# Reshaping a Helical Binder Against a VRR-NUC Domain

The target is a VRR-NUC domain-containing protein from Nesterenkonia. The binder is a 68-residue minibinder.

Target sequence: MRRQHTKRMSEAELQSAVVDMLTLYGWKWHHETDSRKSKRGFPDFIAAHTSGRLMLIELKGYNSRGRLGKVTVEQQQWLDVWRQVGAWIDGHQISSHAWKPENLHSGAILRALDIRKR

Starting binder sequence: EEEEEETGEERRRRRRHLKIALMILEIFEEVLEDAVEEGADPDSDESRSVLARVDSVTEKLEEALEKA

This is the structural model for those sequences.
Amino acid sequence: MRRQHTKRMSEAELQSAVVDMLTLYGWKWHHETDSRKSKRGFPDFIAAHTSGRLMLIELKGYNSRGRLGKVTVEQQQWLDVWRQVGAWIDGHQISSHAWKPENLHSGAILRALDIRKR
Amino acid sequence: EEEEEETGEERRRRRRHLKIALMILEIFEEVLEDAVEEGADPDSDESRSVLARVDSVTEKLEEALEKA
């Protein structure tokens, strides 16, 4: 049991895995790296695929004390607005996600990014 | 044909959300244009259809914002 908890994935580690998958599966993405210049709460990533998929992605990971980062109210507002846009026009190709290490481990992130497996 | 009237606070919130959505679409348009140029056939029907879809959504949201 403890071996399944030996190391909790940080946000930086999760980001690295997500970037690798975005690149592998042919996504074009943009990452805002200067939080002091970004709009308050804007998601970590935007990603587009030429198949027509448009995603907003917020990532949360564990800090050194084992606490999982929380989606702020401002972050949730960005994600919710985008999800609502998807509902207005076609929810199949517009989505927003707040991903954490458990979503990587479960395969949910892989399934979302591997467009050939949907 | 009566329409349910929107409150002033509700109208201001909807206008803010519409502006946010338009901002997101501008960012996606730039990202998608780069993706079409770099990794896909920029002249394909799929590429043109995707960009036209972004334009269509943008127009719908701009119209909604103007009416709000």

The site on the target combines a helix, strands and nearby loops. The target's helix offers W78, V81, W82, V85, W88 and I89, a greasy and strongly aromatic face, with Q84 as a polar neighbor. Its strands add I46, A47, A48, L54, M55 and L56, with K28, W29 and H30 alongside. Charge sits at the target's K28, K39 and D90.

The starting binder meets this surface with two helices. On its first helix, H17, I20, I24, I27, F28 and V31 face the target's hydrophobic residues, and E38 forms a salt bridge with the target's K28. On its second helix, V50, V57 and L61 make further nonpolar contacts, while R53 pairs with the target's D90.

The structures here are computed, and so is every verdict on binding: each is a prediction drawn from a modeled interface, not a measurement. Each variant is compared with the current lead, which at first is the starting design.

## 1. I27V and F28Y

Due to I27V and F28Y, the predicted interaction is undermined. In the current lead, I27 on the binder's first helix touches the target's F42 and I46. Its neighbor F28 reaches deeper, among the target's I46, A47, L54, M55, L56 and W82. The variant yields no reliable modeled placement, so its new contacts cannot be read. One plausible reason is that tyrosine brings a polar hydroxyl into a largely greasy pocket, while valine fills less space than isoleucine. The pair cannot be separated here. Neither mutation is kept.

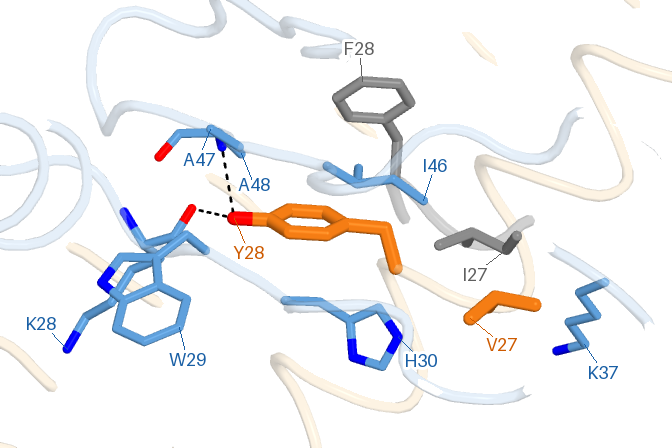
Close-up of I27V and F28Y near the target's K28, W29, H30, K37, I46, A47 and A48, with the old side chains gray, the new ones orange and the target's residues blue. These views use one predicted model apiece and draw its polar contacts as dashes; some don't hold up in repeat predictions, and the text doesn't count them.

## 2. M23I and E30R

Status of M23I with E30R: predicted affinity improves greatly over the current lead. Both positions lie on the binder's first helix. M23 only grazes the target's K39 and W78; I23 keeps a light touch on K39 alone. Position 30 has no lasting contact with the target as either glutamate or arginine. The changes appear elsewhere: the binder's A21 now meets the target's W82, E46 forms a salt bridge with K28, and V50 reaches A48. The local contacts do not explain so large a gain, and the two mutations cannot be credited separately. Both are carried forward in the new lead.

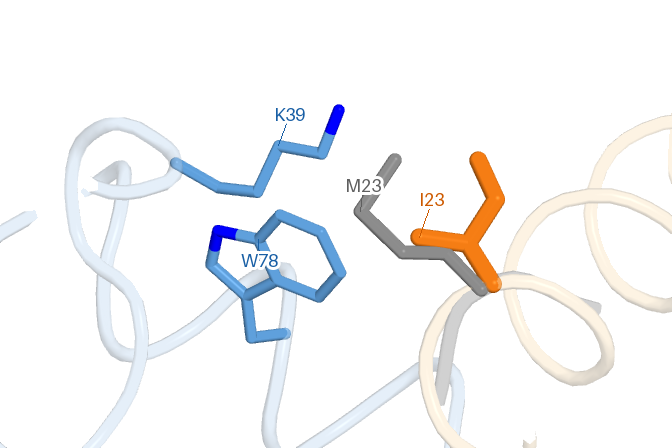
Close-up of M23I beside the target's K39 and W78.

## 3. A21L and K60E

Change: A21L and K60E. Effect on the binder's predicted hold on the target: much looser. In the current lead, A21 on the first helix sits against the target's W82 and V85. K60, on the second helix, has no settled partner on the target. The variant has no dependable modeled pose. Leucine is bulkier than alanine and may crowd the space beside W82, but K60E also reverses a charge, so the blame stays shared. The lead keeps A21 and K60.

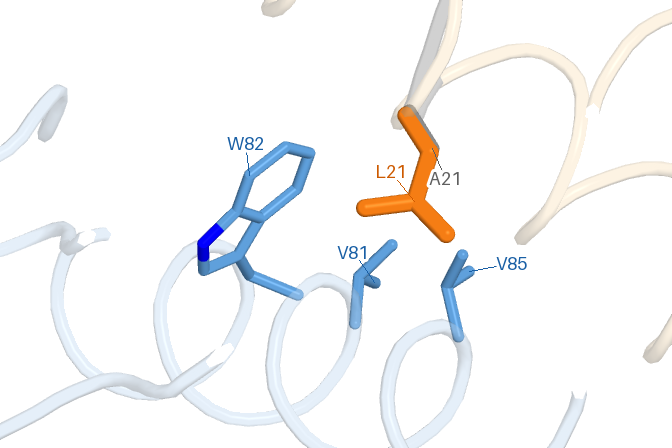
Close-up of A21L, laid onto the earlier design's pose, with the target's V81, W82 and V85.

## 4. V31L and V57S

Variant V31L with V57S, judged against the target: a large predicted loss in affinity. V31, on the binder's first helix, touches the target's H30 and I46. V57, on the second, rests against L54. The model cannot place the variant with confidence. Serine is smaller and more polar than valine, which probably suits a leucine neighbor less well. V31L stays nonpolar but changes the side chain's size and shape, and its own share of the loss is unknown. Both valines stay.

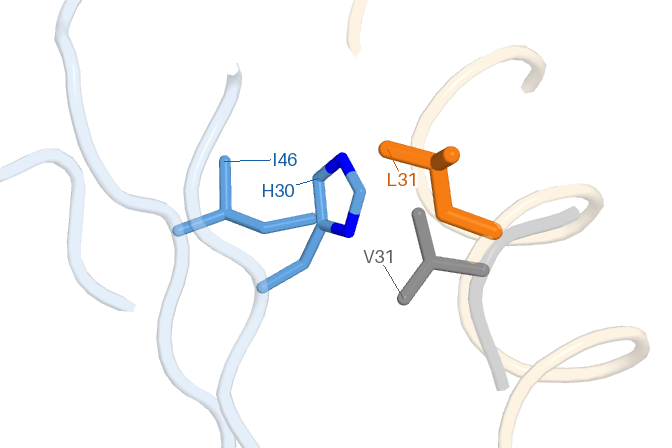
Close-up of V31L, laid onto the earlier design's pose, with the target's H30 and I46.

## 5. A21I and I24F

Due to A21I and I24F, the predicted interaction is badly undermined. Both residues belong to the binder's first helix. A21 lies against the target's W82 and V85, while I24 fits among L56, W78 and W82. No trustworthy arrangement emerges for the variant. Both replacements are nonpolar but larger, so crowding around the target's tryptophans is a reasonable inference, though the model does not show which mutation matters more. The lead is unchanged.

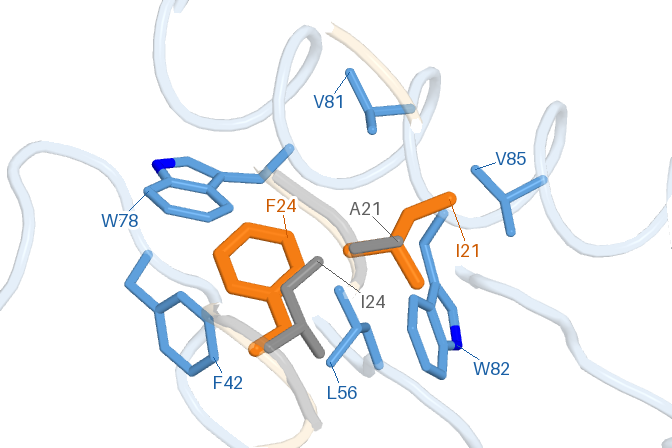
Close-up of A21I and I24F, laid onto the earlier design's pose, with the target's F42, L56, W78, V81, W82 and V85.

## 6. A21F and S47A

Status of A21F with S47A: predicted affinity falls far below that of the current lead. A21 on the first helix contacts the target's W82 and V85, and S47 on the second helix makes only a passing contact with K28. The variant's pose is too uncertain to interpret. Phenylalanine is much larger than alanine, so it may not fit the space A21 occupies. S47A is a small change at a lightly used position, but it is not tested alone. Neither mutation is adopted.

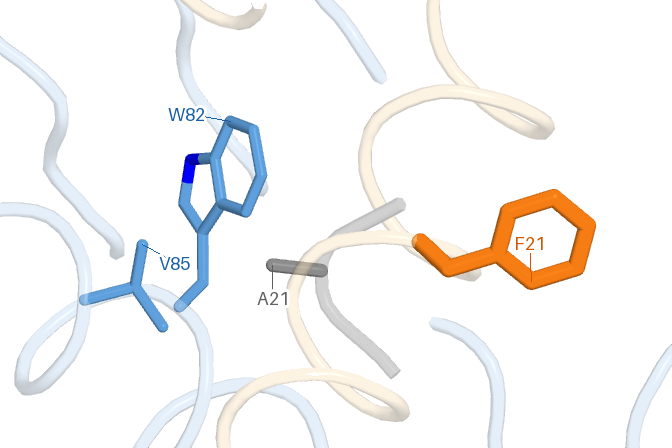
Close-up of A21F, laid onto the earlier design's pose, with the target's W82 and V85.

## 7. H17W and V50A

Change: H17W and V50A. Effect on the binder's predicted hold on the target: looser. On the first helix, H17 touches the target's V81 and W88; W17 spreads across V81, Q84, V85 and W88 and adds a hydrogen bond to Q84. On the second helix, V50 contacts the target's A48, H49 and T50, but A50 keeps only T50. The binder also shifts. I23, I27 and F28 gain contacts with the target's W78, I46 and M55 respectively, while R14 and L18 lose W88 and A21 loses W82. The richer contacts at W17 evidently do not offset the other changes, perhaps including alanine's smaller nonpolar surface. The lead retains H17 and V50.

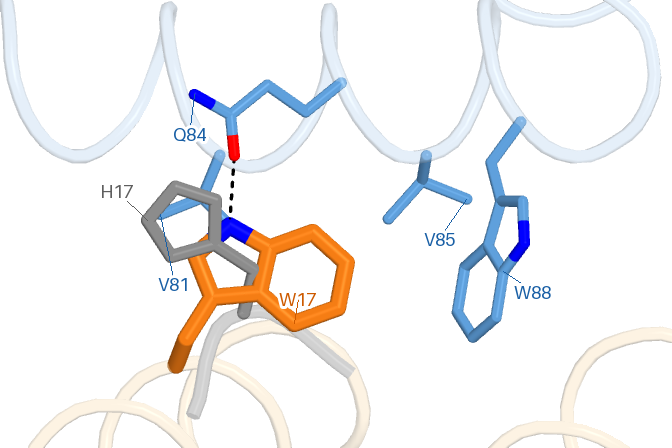
Close-up of H17W with the target's V81, Q84, V85 and W88.

## 8. D43Y and V50N

Variant D43Y with V50N, judged against the target: a large predicted loss in affinity. D43 sits in the binder's loop and brushes the target's K28. V50, on the second helix, lies against A48, H49 and T50. The variant cannot be placed reliably. D43Y removes a negative charge near a lysine, and V50N puts a polar amide where a nonpolar side chain sat; either could plausibly hurt. Both original residues remain in the lead.

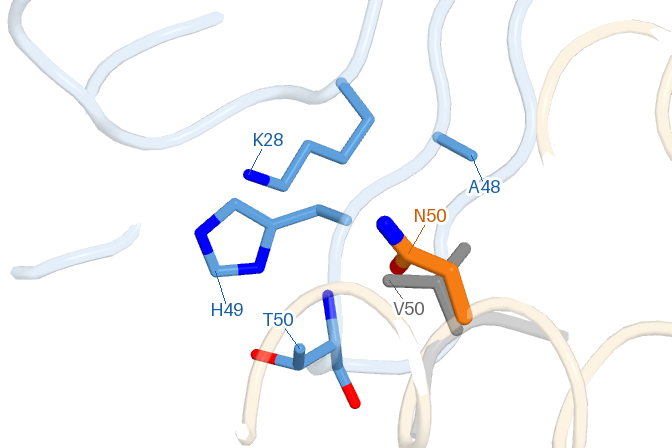
Close-up of V50N, laid onto the earlier design's pose, with the target's K28, A48, H49 and T50.

## 9. A21G and F28E

Due to A21G and F28E, the predicted interaction is severely undermined. A21 touches the target's W82 and V85, and F28, farther along the same helix, is surrounded by I46, A47, A48, L54, L56 and W82. The model offers no firm pose for the variant. A charged glutamate is poorly suited to that nonpolar setting, a likely contributor. Glycine also removes A21's side chain and tends to loosen helices, so the effects remain entangled. Neither mutation is kept.

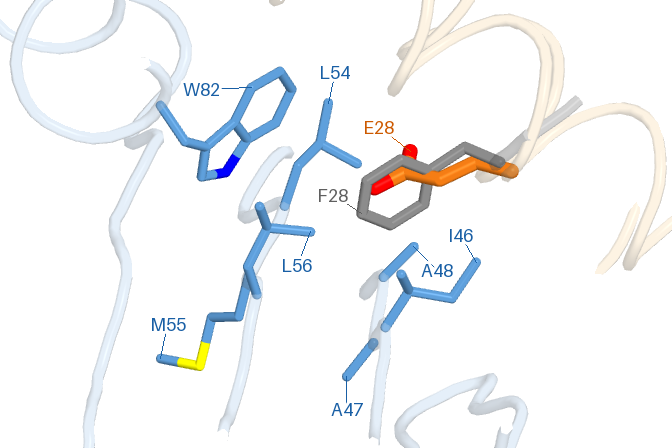
Close-up of F28E, laid onto the earlier design's pose, with the target's I46, A47, A48, L54, M55, L56 and W82.

## 10. R13F and A35L

Status of R13F with A35L: predicted affinity improves over the current lead. Both mutations are on the binder's first helix, at positions without lasting target contacts. F13 now lies against the target's W88, while L35 only skims K28 and W29. Elsewhere, the binder's H17 gains Q84 and F28 loses A47. The new aromatic contact between F13 and W88 is a plausible source of the gain, though A35L may contribute. Both mutations join M23I and E30R in the new lead.

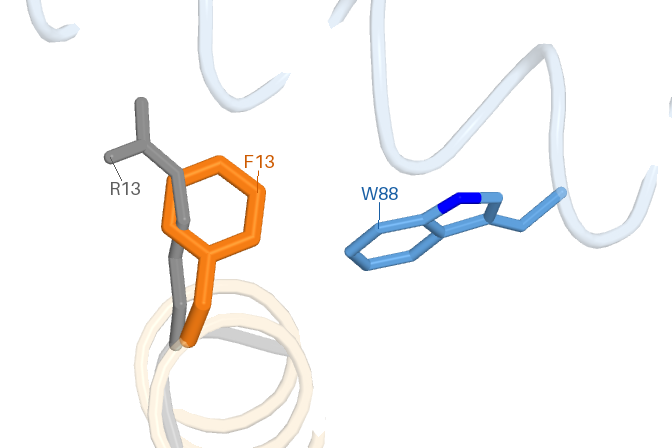
Close-up of R13F with the target's W88.

## 11. K60R and A68V

Change: K60R and A68V. Effect on the binder's predicted hold on the target: neither tighter nor looser, to a close approximation. K60 on the second helix forms a salt bridge with the target's D90. R60 keeps it, rests against I89 and adds a hydrogen bond to I89's backbone. Position 68, in a loop, has no settled target contact before or after, while the binder's F28 regains A47. Keeping the positive charge opposite D90 may be what matters most at position 60. With no clear predicted advantage, the lead keeps K60 and A68.

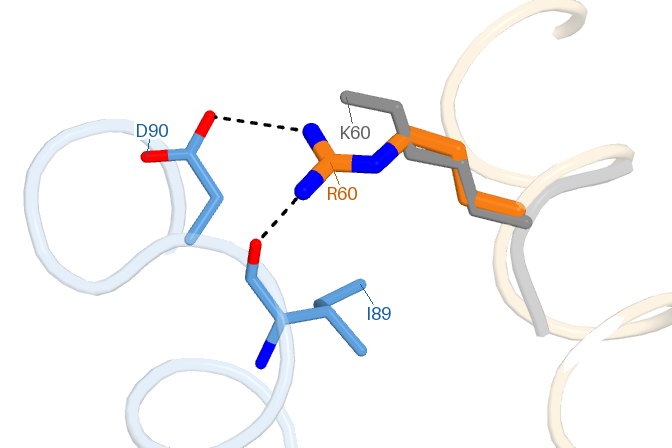
Close-up of K60R with the target's I89 and D90.

## 12. F28Y and G39L

Variant F28Y with G39L, judged against the target: a large predicted loss in affinity. F28 on the first helix touches the target's I46, A48, L54, L56 and W82. G39, in the binder's loop, has no steady contact there. The variant's placement is unreliable. Tyrosine's hydroxyl may sit poorly among these nonpolar neighbors, but G39L also replaces a flexible glycine with a bulky residue, so the cause is not isolated. The lead stays as it is.

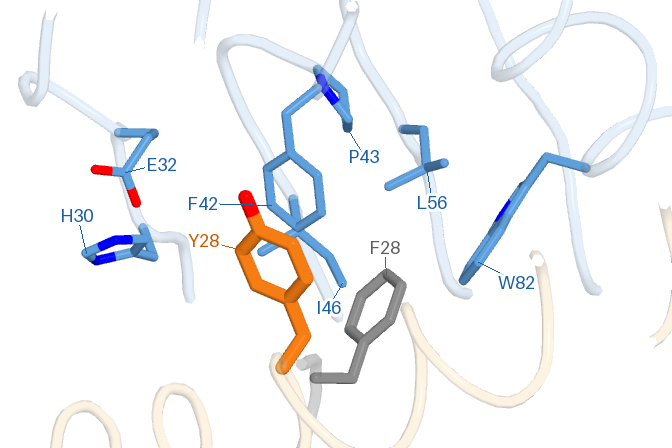
Close-up of F28Y with the target's H30, E32, F42, P43, I46, L56 and W82.

## 13. H17E and I20V

Due to H17E and I20V, the predicted interaction is heavily undermined. On the first helix, H17 contacts the target's V81, Q84 and W88; E17 only lightly meets V81 and Q84. V20 keeps the contacts I20 makes with W78 and V81. Nearby, the binder's A21 loses W82 and V85, despite new contacts from F28 to M55, V57 to I94 and L61 to W88. Placing a negative charge beside a mostly nonpolar patch is a likely handicap, but the paired test leaves some doubt. H17 and I20 stay.

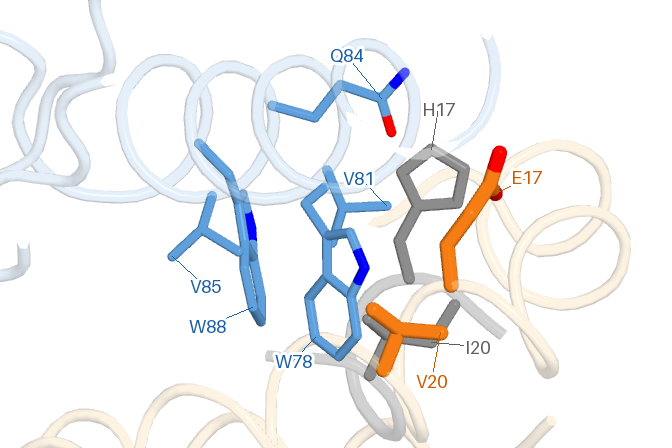
Close-up of H17E and I20V with the target's W78, V81, Q84, V85 and W88.

## 14. R16E and F28Y

Status of R16E with F28Y: predicted affinity drops far below that of the current lead. R16 on the first helix has no lasting target contact, whereas F28 is lodged among the target's I46, A48, L54, L56 and W82. No dependable pose is available for the variant. The polar hydroxyl at position 28 is one possible problem; the charge reversal at position 16 is another, though no contact explains how it would act. Neither mutation is carried forward.

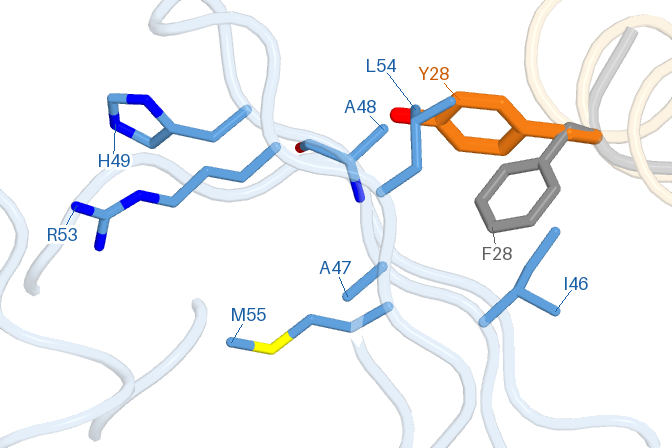
Close-up of F28Y, laid onto the earlier design's pose, with the target's I46, A47, A48, H49, R53, L54 and M55.

## 15. I20V and R53K

Change: I20V and R53K. Effect on the binder's predicted hold on the target: essentially unaltered. V20, on the first helix, again preserves I20's contacts with the target's W78 and V81. On the second helix, R53 touches G52, hydrogen-bonds to its backbone and forms a salt bridge with D90; K53 keeps only the contact with G52. The lost polar contacts would suggest a cost, yet none appears clearly in the prediction, and the contacts do not say why. This result also makes I20V a less likely culprit in the variant with H17E. The lead retains I20 and R53.

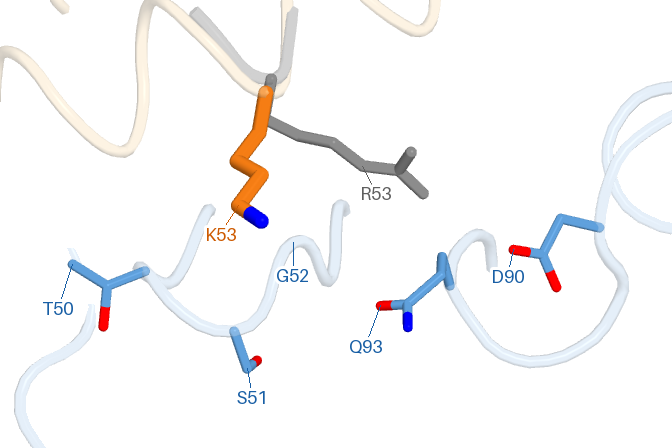
Close-up of R53K with the target's T50, S51, G52, D90 and Q93.

## 16. F28P and R53T

Variant F28P with R53T, judged against the target: a large predicted loss in affinity. F28 supplies nonpolar contacts with the target's I46, A48, L54, L56 and W82, while R53 engages G52 and pairs with D90. The variant has no pose solid enough to compare. Proline commonly disrupts a helix and lacks phenylalanine's aromatic ring, a probable liability, but R53T also removes a positive charge. Both original residues stay.

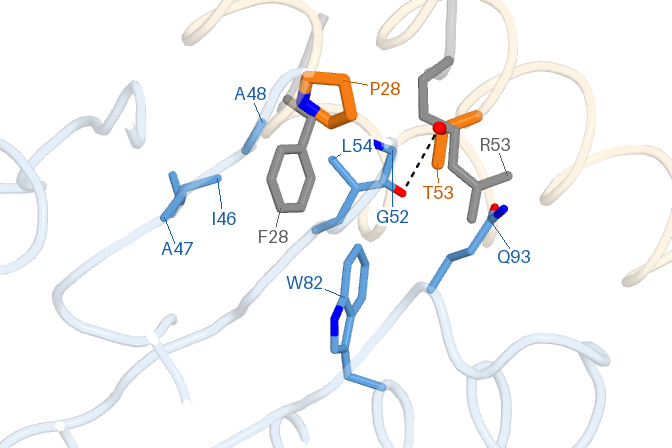
Close-up of F28P and R53T with the target's I46, A47, A48, G52, L54, W82 and Q93.

## 17. R16E and V57G

Due to R16E and V57G, the predicted interaction is strongly undermined. R16 on the first helix has no steady partner on the target. V57 on the second helix lightly meets the target's L54, I89 and I94. The variant cannot be modeled with confidence. Glycine removes valine's nonpolar side chain and may loosen the helix, but the charge reversal at position 16 could also contribute. The lead is unchanged.

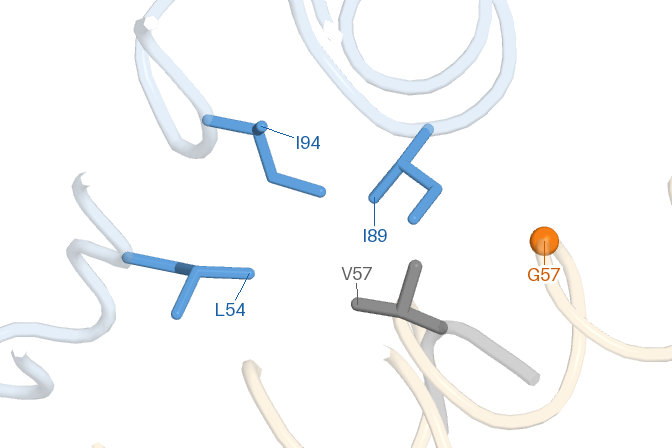
Close-up of V57G with the target's L54, I89 and I94.

## 18. R14E and I27V

Status of R14E with I27V: predicted affinity falls far below that of the current lead. R14 on the first helix rests against the target's W88, a contact E14 loses. V27 keeps I27's contact with F42 and adds I46. Elsewhere, F13 gains Q84 and V85 and I20 gains Q77, but H17 loses Q84 and W88, and A21 loses W82. Since V27 keeps its local contacts, the charge reversal at position 14 is the likelier problem, though not a proven one. Neither mutation is adopted.

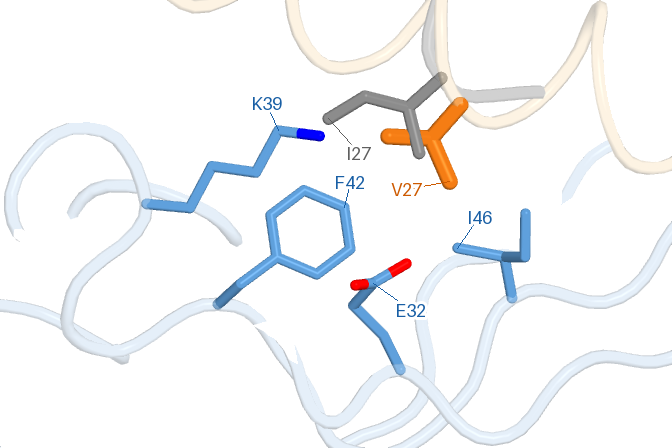
Close-up of I27V with the target's E32, K39, F42 and I46.

## The overall best design

The overall best is the lead carrying M23I, E30R, R13F and A35L. It is predicted to bind far better than the starting design, with a confident modeled interface.

Final binder sequence: EEEEEETGEERRFRRRHLKIALIILEIFERVLEDLVEEGADPDSDESRSVLARVDSVTEKLEEALEKA

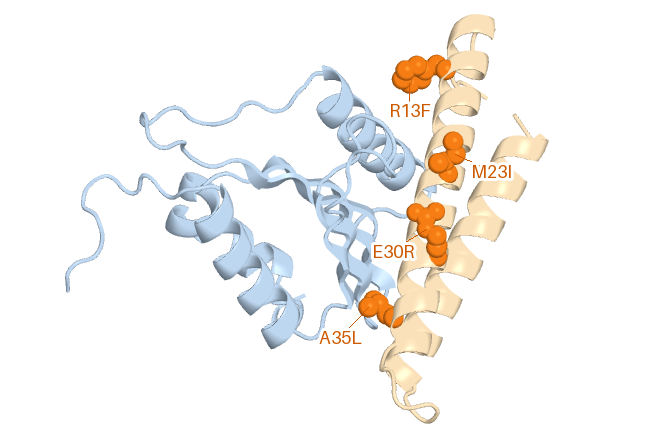
The whole final complex, with the target pale blue, the binder pale orange and the side chains that differ from the start shown as orange spheres.

## What this target wants from a binder

The predictions favor a first helix that presents a mostly nonpolar face to the target's W78, V81, W82, V85 and W88. F28 is its deepest anchor, among I46, A48, L54, L56 and W82. Tyrosine, glutamate and proline there all accompany predicted losses, so an aromatic side chain without added polarity looks best, although every test included a second mutation.

Position 21 calls for something small but not absent: alanine is favored over glycine, isoleucine, leucine and phenylalanine, again always in paired tests. I24 is best left alone on present evidence, while I20 appears to tolerate valine. Near W88, F13 adds a promising aromatic contact, and R14 and H17 are safer than glutamate. More contact is not automatically better, as H17W shows.

On the second helix, nonpolar V50 and V57 look preferable to the smaller or more polar residues tried. Positive charge suits the region facing the target's D90: lysine and arginine perform similarly at positions 53 and 60. Near the target's K28, the binder's E46 supplies a matching negative charge.

The predictions advise against placing polar or charged groups in the greasy pocket, enlarging A21, or reversing charge at R14 or R16, though R16's role is unexplained. The benefits of M23I with E30R and of R13F with A35L belong to the pairs until each mutation is tested alone.